# Fitting a nanobody to a Myxococcota WYL domain

This site on a WYL domain-containing protein from Myxococcota mixes arginines and acidic residues with aromatic and aliphatic side chains. A binder must compensate each charge it takes from water while also fitting the nonpolar surface in between.

Target sequence: MSRADRLMDLVDVPRVREGAGAPPPELLRLFERAFTGGVGLGFAYVHREGHATMRRVEPHGLLVEPPVWYVVARDVDKGEPRTFRMDRIARPRLLPEVQFRPDPALVDAQLPDRERWRPLTAP

Starting nanobody: EVQLQASGGGLVQAGGSLRLSCAASRSISDAIETGWYRQAPGKQRELVASIYYGGSTYYPDSVKGRFAISRDNAENTVYLQMNSLKPEDTAVYYCNTYLDDEPLFWGQGTQVTVSS

Structure prediction before any mutation:
């Protein structure tokens, strides 16, 4: 079983594929590569007030709450968990210099007492 | 930072109703989740209601059908309607909000006491 298969255990795959506000395919593909490869993800994040900041993150999981998709991550520079709306992410790229192991406990701490999702585990 | 103020608690007879309010110091209309939690003495804090950005809601079985969460984005306020109250619902009730790219914010609690 690949990491990609285990990533799909985190979300309801039919709802994800049926257009629950799905992110651009390139962004989702980069997330999958970062998660399965255990490497960071970098991007410009456009805040609610309209300005952008540059982020370097460890992507630990996804939350899909239609119509919005979120990356549940650890911000590398702050050392703290943060959750990002995928529709506010611009110019995403892999960060091979950032290496991590996906941590289901980080995701669980951000989404308490949820039966809607399953933690991902890295092989 | 977001400041949250929970209010509306009090003493009520079993079978009665209360409506709690959680007022935010700024807009929370795009919050990932806003929720109500409760904590009884000697117990862990537990979730009793959530409302997500898209409007979907969640309730644990212990309160489903009796509690209803709602929000008023124009007033930056989230409500918890509590009906058919039981002595087991006695607790301090807290609200929180979960905004993208922010830490979790918690409000001060409001005491709810249900007498038999």
């Amino acid at each position: 079983m690949s990491r990609a298969d285990r990533l799909m255990d985190l979300v309801d795959v039919p709802r994800v594929r049926e257009g629950a506000g799905a992110p651009p395919p390139e962004l989702l593909r980069l997330f999958e590569r970062a998660f399965t490869g255990g490497v960071g993800l970098g991007f410009a994040y456009v805040h609610r007030e309209g300005h952008a900041t540059m982020r370097r993150v460890e992507p630990h999981g996804l939350l899909v709450e239609p119509p919005v998709w979120y990356v549940v991550a650890r911000d590398v520079d702050k050392g703290e968990p943060r959750t990002f709306r995928m529709d506010r992410i611009a110019r995403p790229r892999l960060l091979p210099e950032v290496q991590f192991r996906p941590d289901p406990a980080l995701v669980d701490a951000q989404l308490p007492d949820r039966e809607r999702w399953r933690p991902l585990t890295a092989p | 930072e977001v400041q949250l103020q929970a209010s509306g608690g009090g003493l009520v007879q079993a079978g009665g109703s209360l409506r709690l309010s959680c007022a935010a110091s700024r807009s929370i209309s795009d919050a990932i989740e806003t929720g109500w939690y409760r904590q009884a003495p000697g117990k862990q804090r537990e979730l009793v209601a959530s409302i997500y950005y898209g409007g979907s809601t969640y309730y644990p079985d212990s309160v489903k059908g009796r509690f209803a969460i709602s929000r008023d984005n124009a007033e930056n306020t989230v409500y918890l309607q509590m009906n058919s109250l039981k002595p087991e619902d006695t607790a301090v009730y807290y609200c929180n909000t979960y905004l993208d790219d922010e830490p979790l914010f918690w409000g001060q609690g409001t005491q709810v006491t249900v007498s038999s």

All structures and binding effects here are computed estimates, untested by experiment. Numbering runs sequentially along each chain, not by an antibody scheme. Every swap is in the nanobody, and each variant is compared with the reference, the best design so far.

## 1. S56W and D100V

S56 in CDR2 hydrogen-bonds to target E65. D100 in CDR3 forms salt bridges with target R48 and R88, hydrogen-bonds to Y45 and packs against R85. What happens when both turn hydrophobic?

Predicted affinity is far lower, and no reliable pose emerges. Losing these polar contacts probably matters, though the two swaps cannot be judged separately.

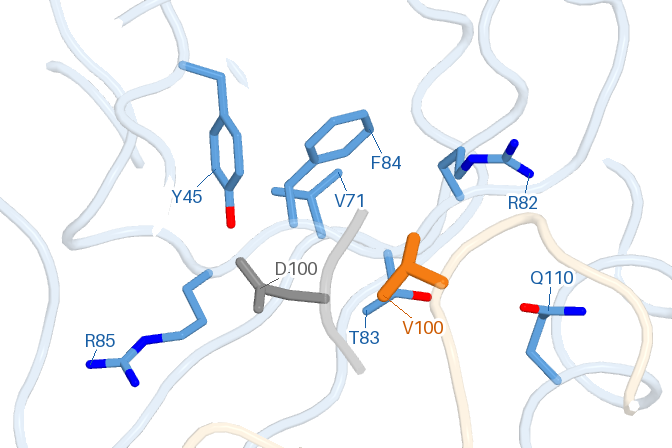
D100V overlaid on the reference pose near target Y45 and R85, with the old side chain gray, the new one orange and target residues blue. Only one of the repeated predictions is pictured each time, with dashes for its possible hydrogen bonds; a bond that most other predictions lack is treated as absent in the text.

## 2. R26L and Y52D

R26 in CDR1 lies near a like charge, target R48. Y52 in CDR2 rests against target E65 and hydrogen-bonds to R114. How do leucine and aspartate compare?

The pair is expected to hurt badly, and the docking becomes uncertain. Leucine should remove one repulsion, but aspartate may create another beside E65 while giving up the ring's packing.

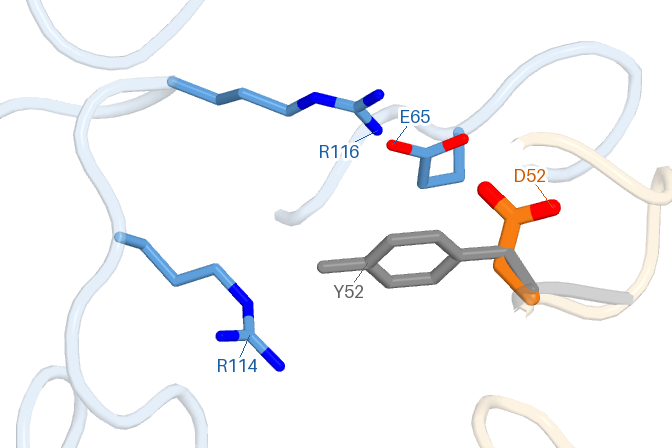
Y52D overlaid on the reference pose near target E65, R114 and R116.

## 3. I32W

I32 in CDR1 sits against Y70 and T83 on the target's strands. What does a larger hydrophobic residue do?

This is a much poorer predicted binder, without a dependable pose. The indole is probably too bulky for the space isoleucine fills.

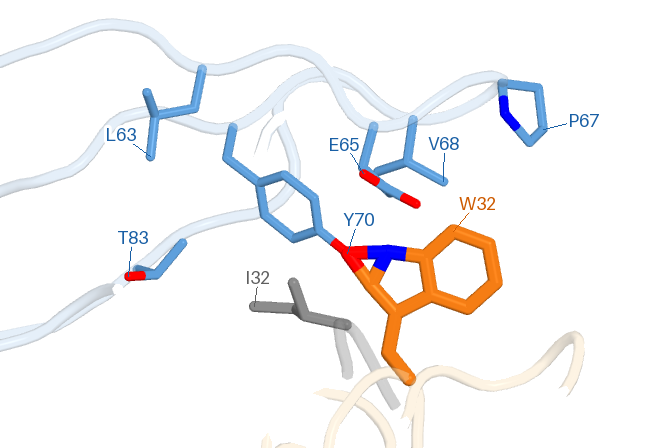
I32W near target L63, Y70 and T83.

## 4. G54D

G54 in CDR2 only grazes target loop residues P66 and P67. How does an acidic side chain fare here?

It is predicted to be very harmful, leaving the binding mode unresolved. The turn may need glycine's flexibility, or nearby target E65 may repel the acid.

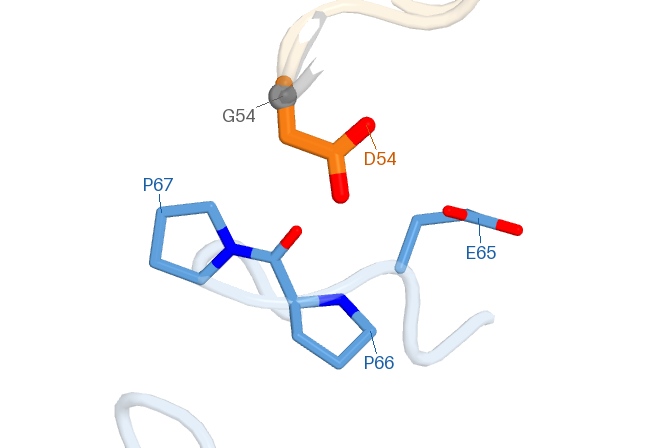
G54D overlaid on the reference pose near target E65, P66 and P67.

## 5. D101S and P103W

In CDR3, D101 forms a salt bridge with target R55, packs against Y45 and F84, and bonds backbone to backbone with T83. P103 brushes target R82. What follows from shrinking one and enlarging the other?

The variant is expected to be a far weaker binder and has no trustworthy pose. Serine's missing charge, tryptophan's bulk or a reshaped loop could be responsible.

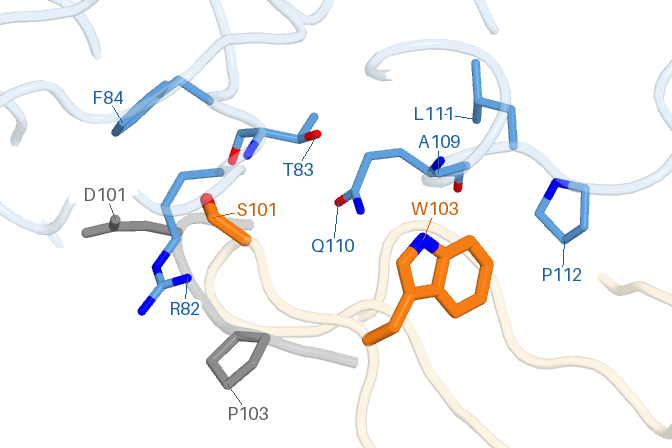
D101S and P103W overlaid on the reference pose near target R82, T83 and F84.

## 6. D30Y

D30 in CDR1 forms salt bridges with target R48 and R88. How does an aromatic ring compare?

Predicted affinity is much lower, and the complex cannot be modeled with confidence. Tyrosine can stack on arginine, but that apparently does not replace a negative charge here.

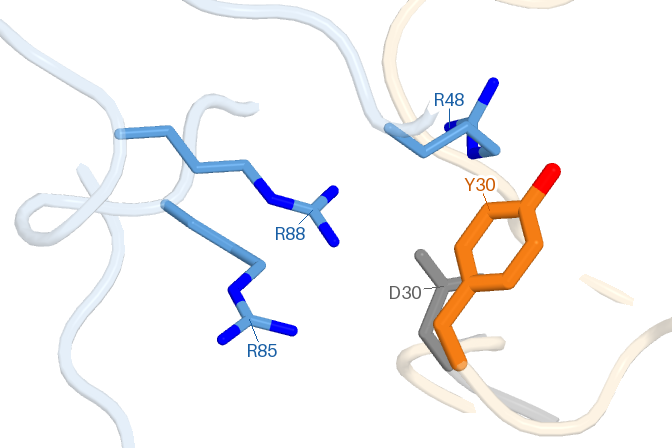
D30Y overlaid on the reference pose near target R48, R85 and R88.

## 7. P103Y

P103 makes only marginal contact with target R82. What does tyrosine do as the sole swap?

It is expected to hurt, and the pose is uncertain. The contacts explain little, but proline may hold CDR3 in shape, which would also fit variant 5.

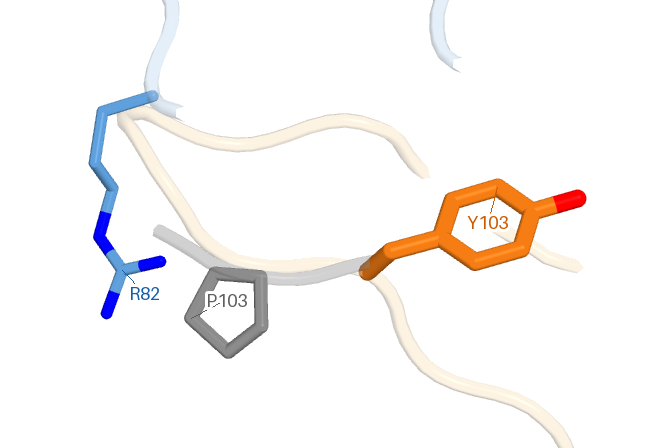
P103Y overlaid on the reference pose beside target R82.

## 8. D30T

Threonine is polar and close in size to D30, the partner of target R48 and R88. What is its effect?

The swap is predicted to be strongly harmful, with no settled pose. Since small and large neutral residues both fare badly, the charge is probably what counts.

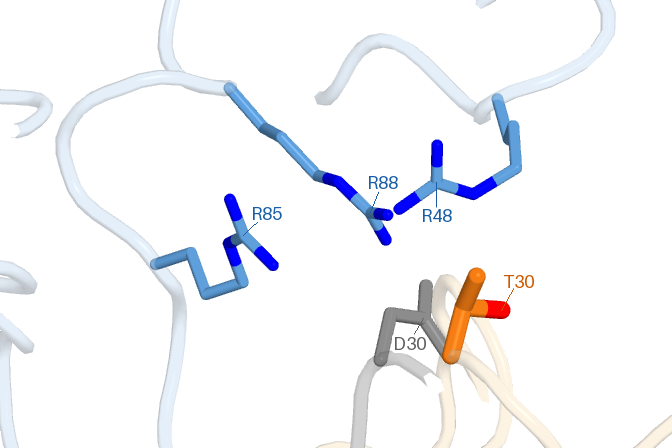
D30T near target R48, R85 and R88.

## 9. E102W

E102 in CDR3 lies at the fringe of target R48 and R82. What happens when it becomes tryptophan?

The result is a far poorer predicted binder whose placement is unclear. Such faint contacts do not explain this, although glutamate may attract the arginines from a distance.

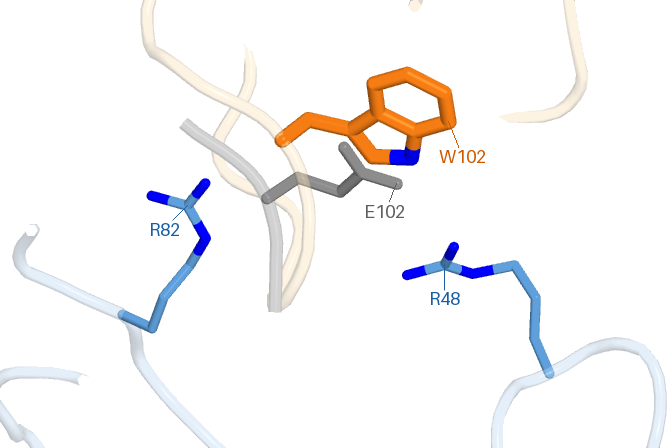
E102W overlaid on the reference pose near target R48 and R82.

## 10. E33K and D101Y

E33 in CDR1 forms a salt bridge with target R114, while D101 pairs with target R55 and packs against Y45 and F84. How does a charge reversal combine with an aromatic swap?

Predicted affinity is higher, and this variant becomes the reference. K33 forms a salt bridge with target D113 and hydrogen-bonds to the Q110 backbone. Nanobody L47, S50 and Y52 also gain contacts with D113.

Y101 keeps the packing and the backbone bond to target T83, adds contacts with H47, K78 and the R82 backbone, and hydrogen-bonds to R55. Either swap could account for the gain.

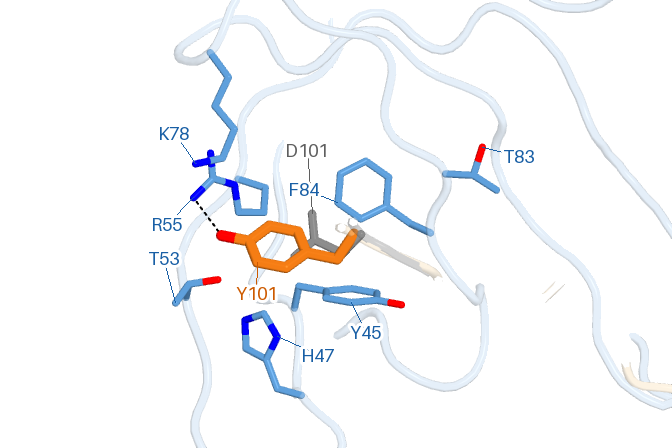
D101Y near target Y45, H47, R55 and F84.

## 11. D100Y

In the new reference, D100 pairs with target R88, hydrogen-bonds to Y45 and packs against Y45 and R85. How does tyrosine fare at this position?

It is expected to hurt greatly, and no credible pose is found. Together with variant 1, this suggests that the arginine-rich patch needs a compact acid.

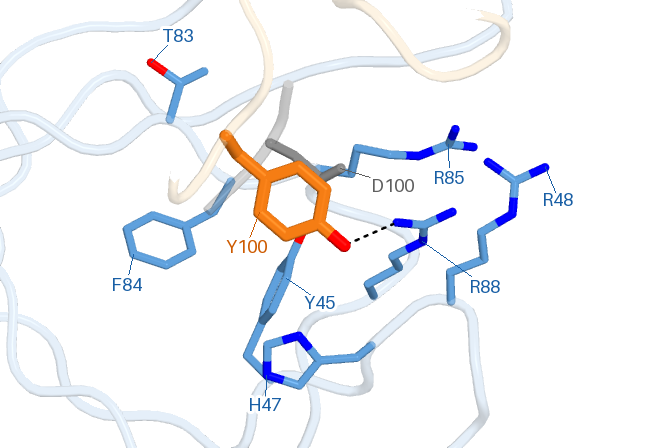
D100Y near target Y45, R85 and R88.

## 12. D30R and Y58G

D30 still pairs with target R48 and R88, and Y58 in CDR2 lies against target D113. What do arginine and glycine do together?

They are predicted to be very harmful, leaving the arrangement in doubt. R30 would face like charges and G58 has no side chain to pack, so both may contribute.

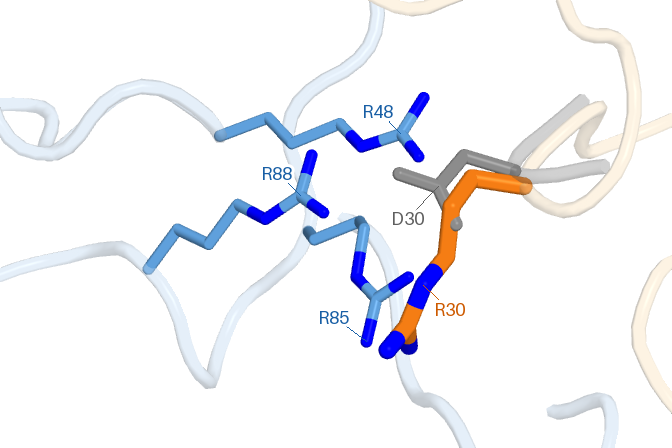
D30R overlaid on the reference pose near target R48, R85 and R88.

## 13. D30F and Y101K

D30 bridges target R48 and R88. Y101 hydrogen-bonds to target R55 and packs among Y45, H47, K78 and F84. How do phenylalanine and lysine compare?

This variant is expected to be a much weaker binder and lacks a reliable pose. Losing the acid at 30 could suffice, and lysine beside R55 may add repulsion.

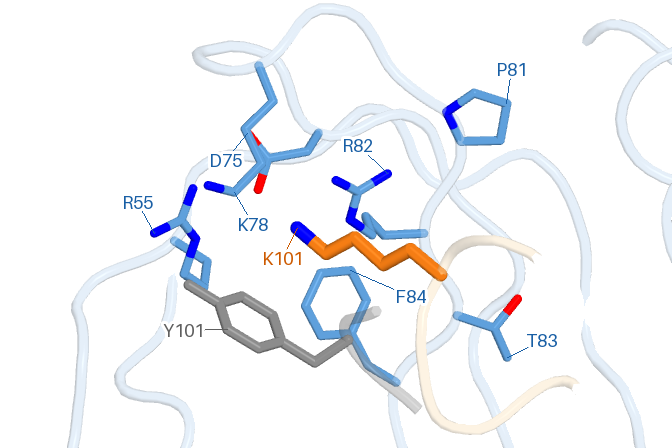
Y101K overlaid on the reference pose near target R55, K78 and F84.

## 14. Y101D

Y101 contacts target Y45, H47, R55, K78 and F84. What happens when the original aspartate returns and K33 stays?

This is a better predicted binder and becomes the reference. D101 regains the salt bridge with target R55 and retains most packing partners and the T83 backbone bond. Charge pairing seems to outweigh both the ring's broader contact and the closeness of target D75.

Only E33K now separates the reference from the start, so that swap earns the credit for the gain in variant 10.

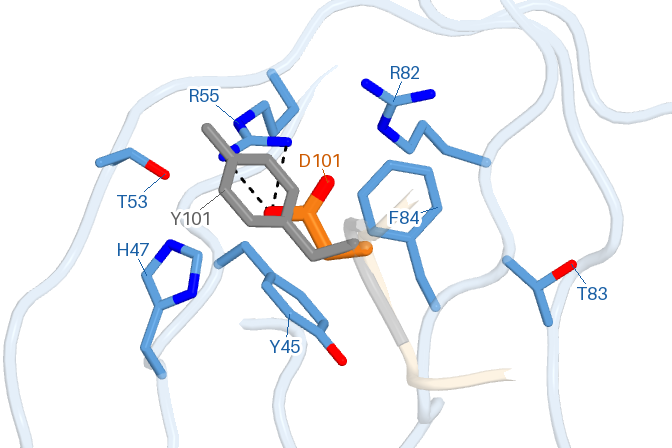
Y101D near target Y45, H47, R55 and F84.

## 15. Y53N and Y58N

In CDR2, Y53 packs against target P67 and V68, while Y58 now just skims target E115. What if both become asparagine?

Predicted affinity is far lower. N53 hydrogen-bonds to target Y70 but loses the packing, and N58 scarcely reaches target D113. The uncovered nonpolar patch is a plausible cause, though neither swap is isolated.

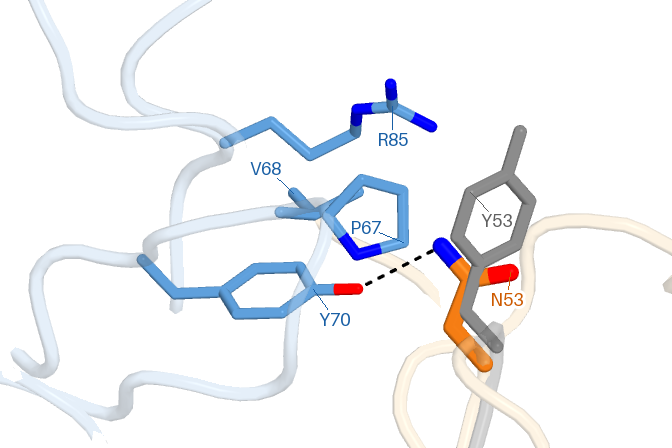
Y53N near target P67, V68 and Y70.

## 16. I32K

I32 rests on target Y70 and T83. What does a long, charged side chain do there?

The swap is expected to hurt severely. K32 packs against target L63 and Y70 and hydrogen-bonds to the Q110 backbone, but leaves T83. Nanobody Y98 loses its hydrogen bonds to target T83 and Q110, while Y52, Y98 and D101 gain other contacts.

Burying a charge without a salt bridge is probably costly. With variant 3, this points to a compact nonpolar residue.

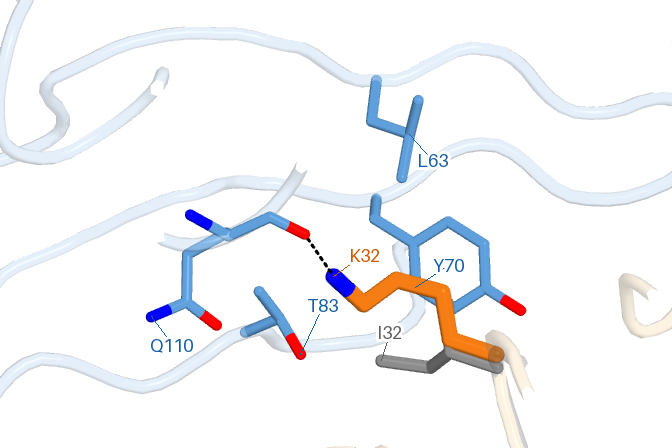
I32K near target L63, Y70, T83 and Q110.

## 17. Y53W and D101Y

Y53 covers target P67 and V68, and D101 pairs with target R55. How do larger side chains fare at both?

The variant is a much poorer predicted binder. W53 touches the same partners, and Y101 trades the salt bridge for a hydrogen bond. Nanobody D30 gains a salt bridge with target R85 but stops packing on R48. Variant 14 already favors aspartate at 101, and tryptophan may add a penalty that the contacts do not reveal.

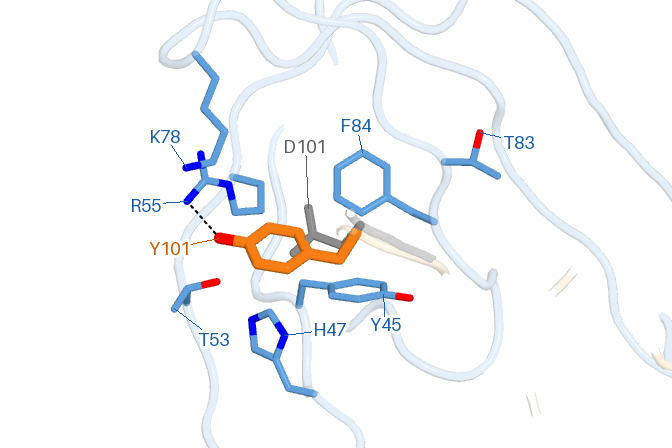
D101Y near target Y45, H47, R55 and F84.

## 18. Y98L

Y98 in CDR3 packs against and hydrogen-bonds to target T83 and Q110. How does leucine compare?

The swap is expected to help and is kept. L98 gives up both hydrogen bonds and packs against target Q110 and L111. Nanobody L104 gains a backbone hydrogen bond to target Q110 and packing on P112. D101 adds a salt bridge with target R82, though it leaves H47. The smaller side chain may let CDR3 settle more closely.

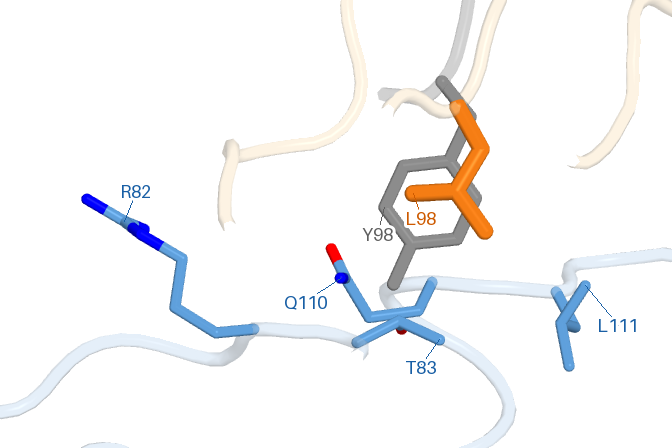
Y98L near target T83, Q110 and L111.

## What this target wants

The best design carries E33K and Y98L. Its predicted affinity is far higher than that of the start, and its interface is modeled with confidence.

Final nanobody: EVQLQASGGGLVQAGGSLRLSCAASRSISDAIKTGWYRQAPGKQRELVASIYYGGSTYYPDSVKGRFAISRDNAENTVYLQMNSLKPEDTAVYYCNTLLDDEPLFWGQGTQVTVSS

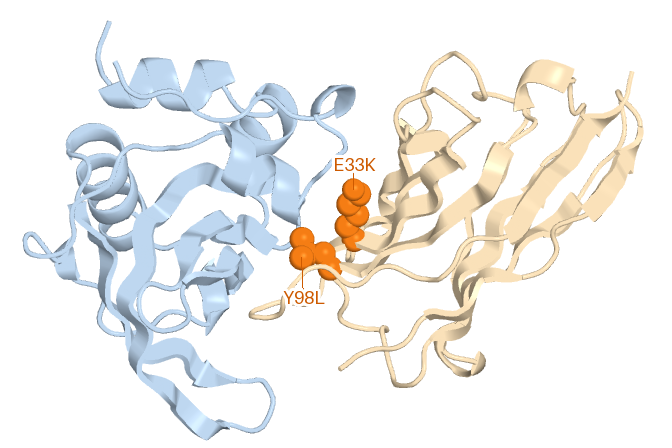
The final complex, with the target pale blue, the nanobody pale orange and the side chains that differ from the start as orange spheres.

The predictions favor aspartates at nanobody positions 30, 100 and 101, facing target R48, R88, and R55 with R82, respectively. At 33 they favor lysine, paired with target D113.

They also favor medium-sized aliphatic residues: I32 against target Y70 and T83, and L98 against Q110 and L111. Nanobody Y52, Y53, S56 and Y58 contact the target around E65, P67, V68, R116 and W117, though these four were changed only in pairs of swaps. Framework residues Y37, L47 and W106 pack against target P112 or D113.

On these predictions, it is best to avoid removing the three acids, putting bulk or positive charge at 32, or assuming that G54, E102 and P103 are free to change because they make little contact.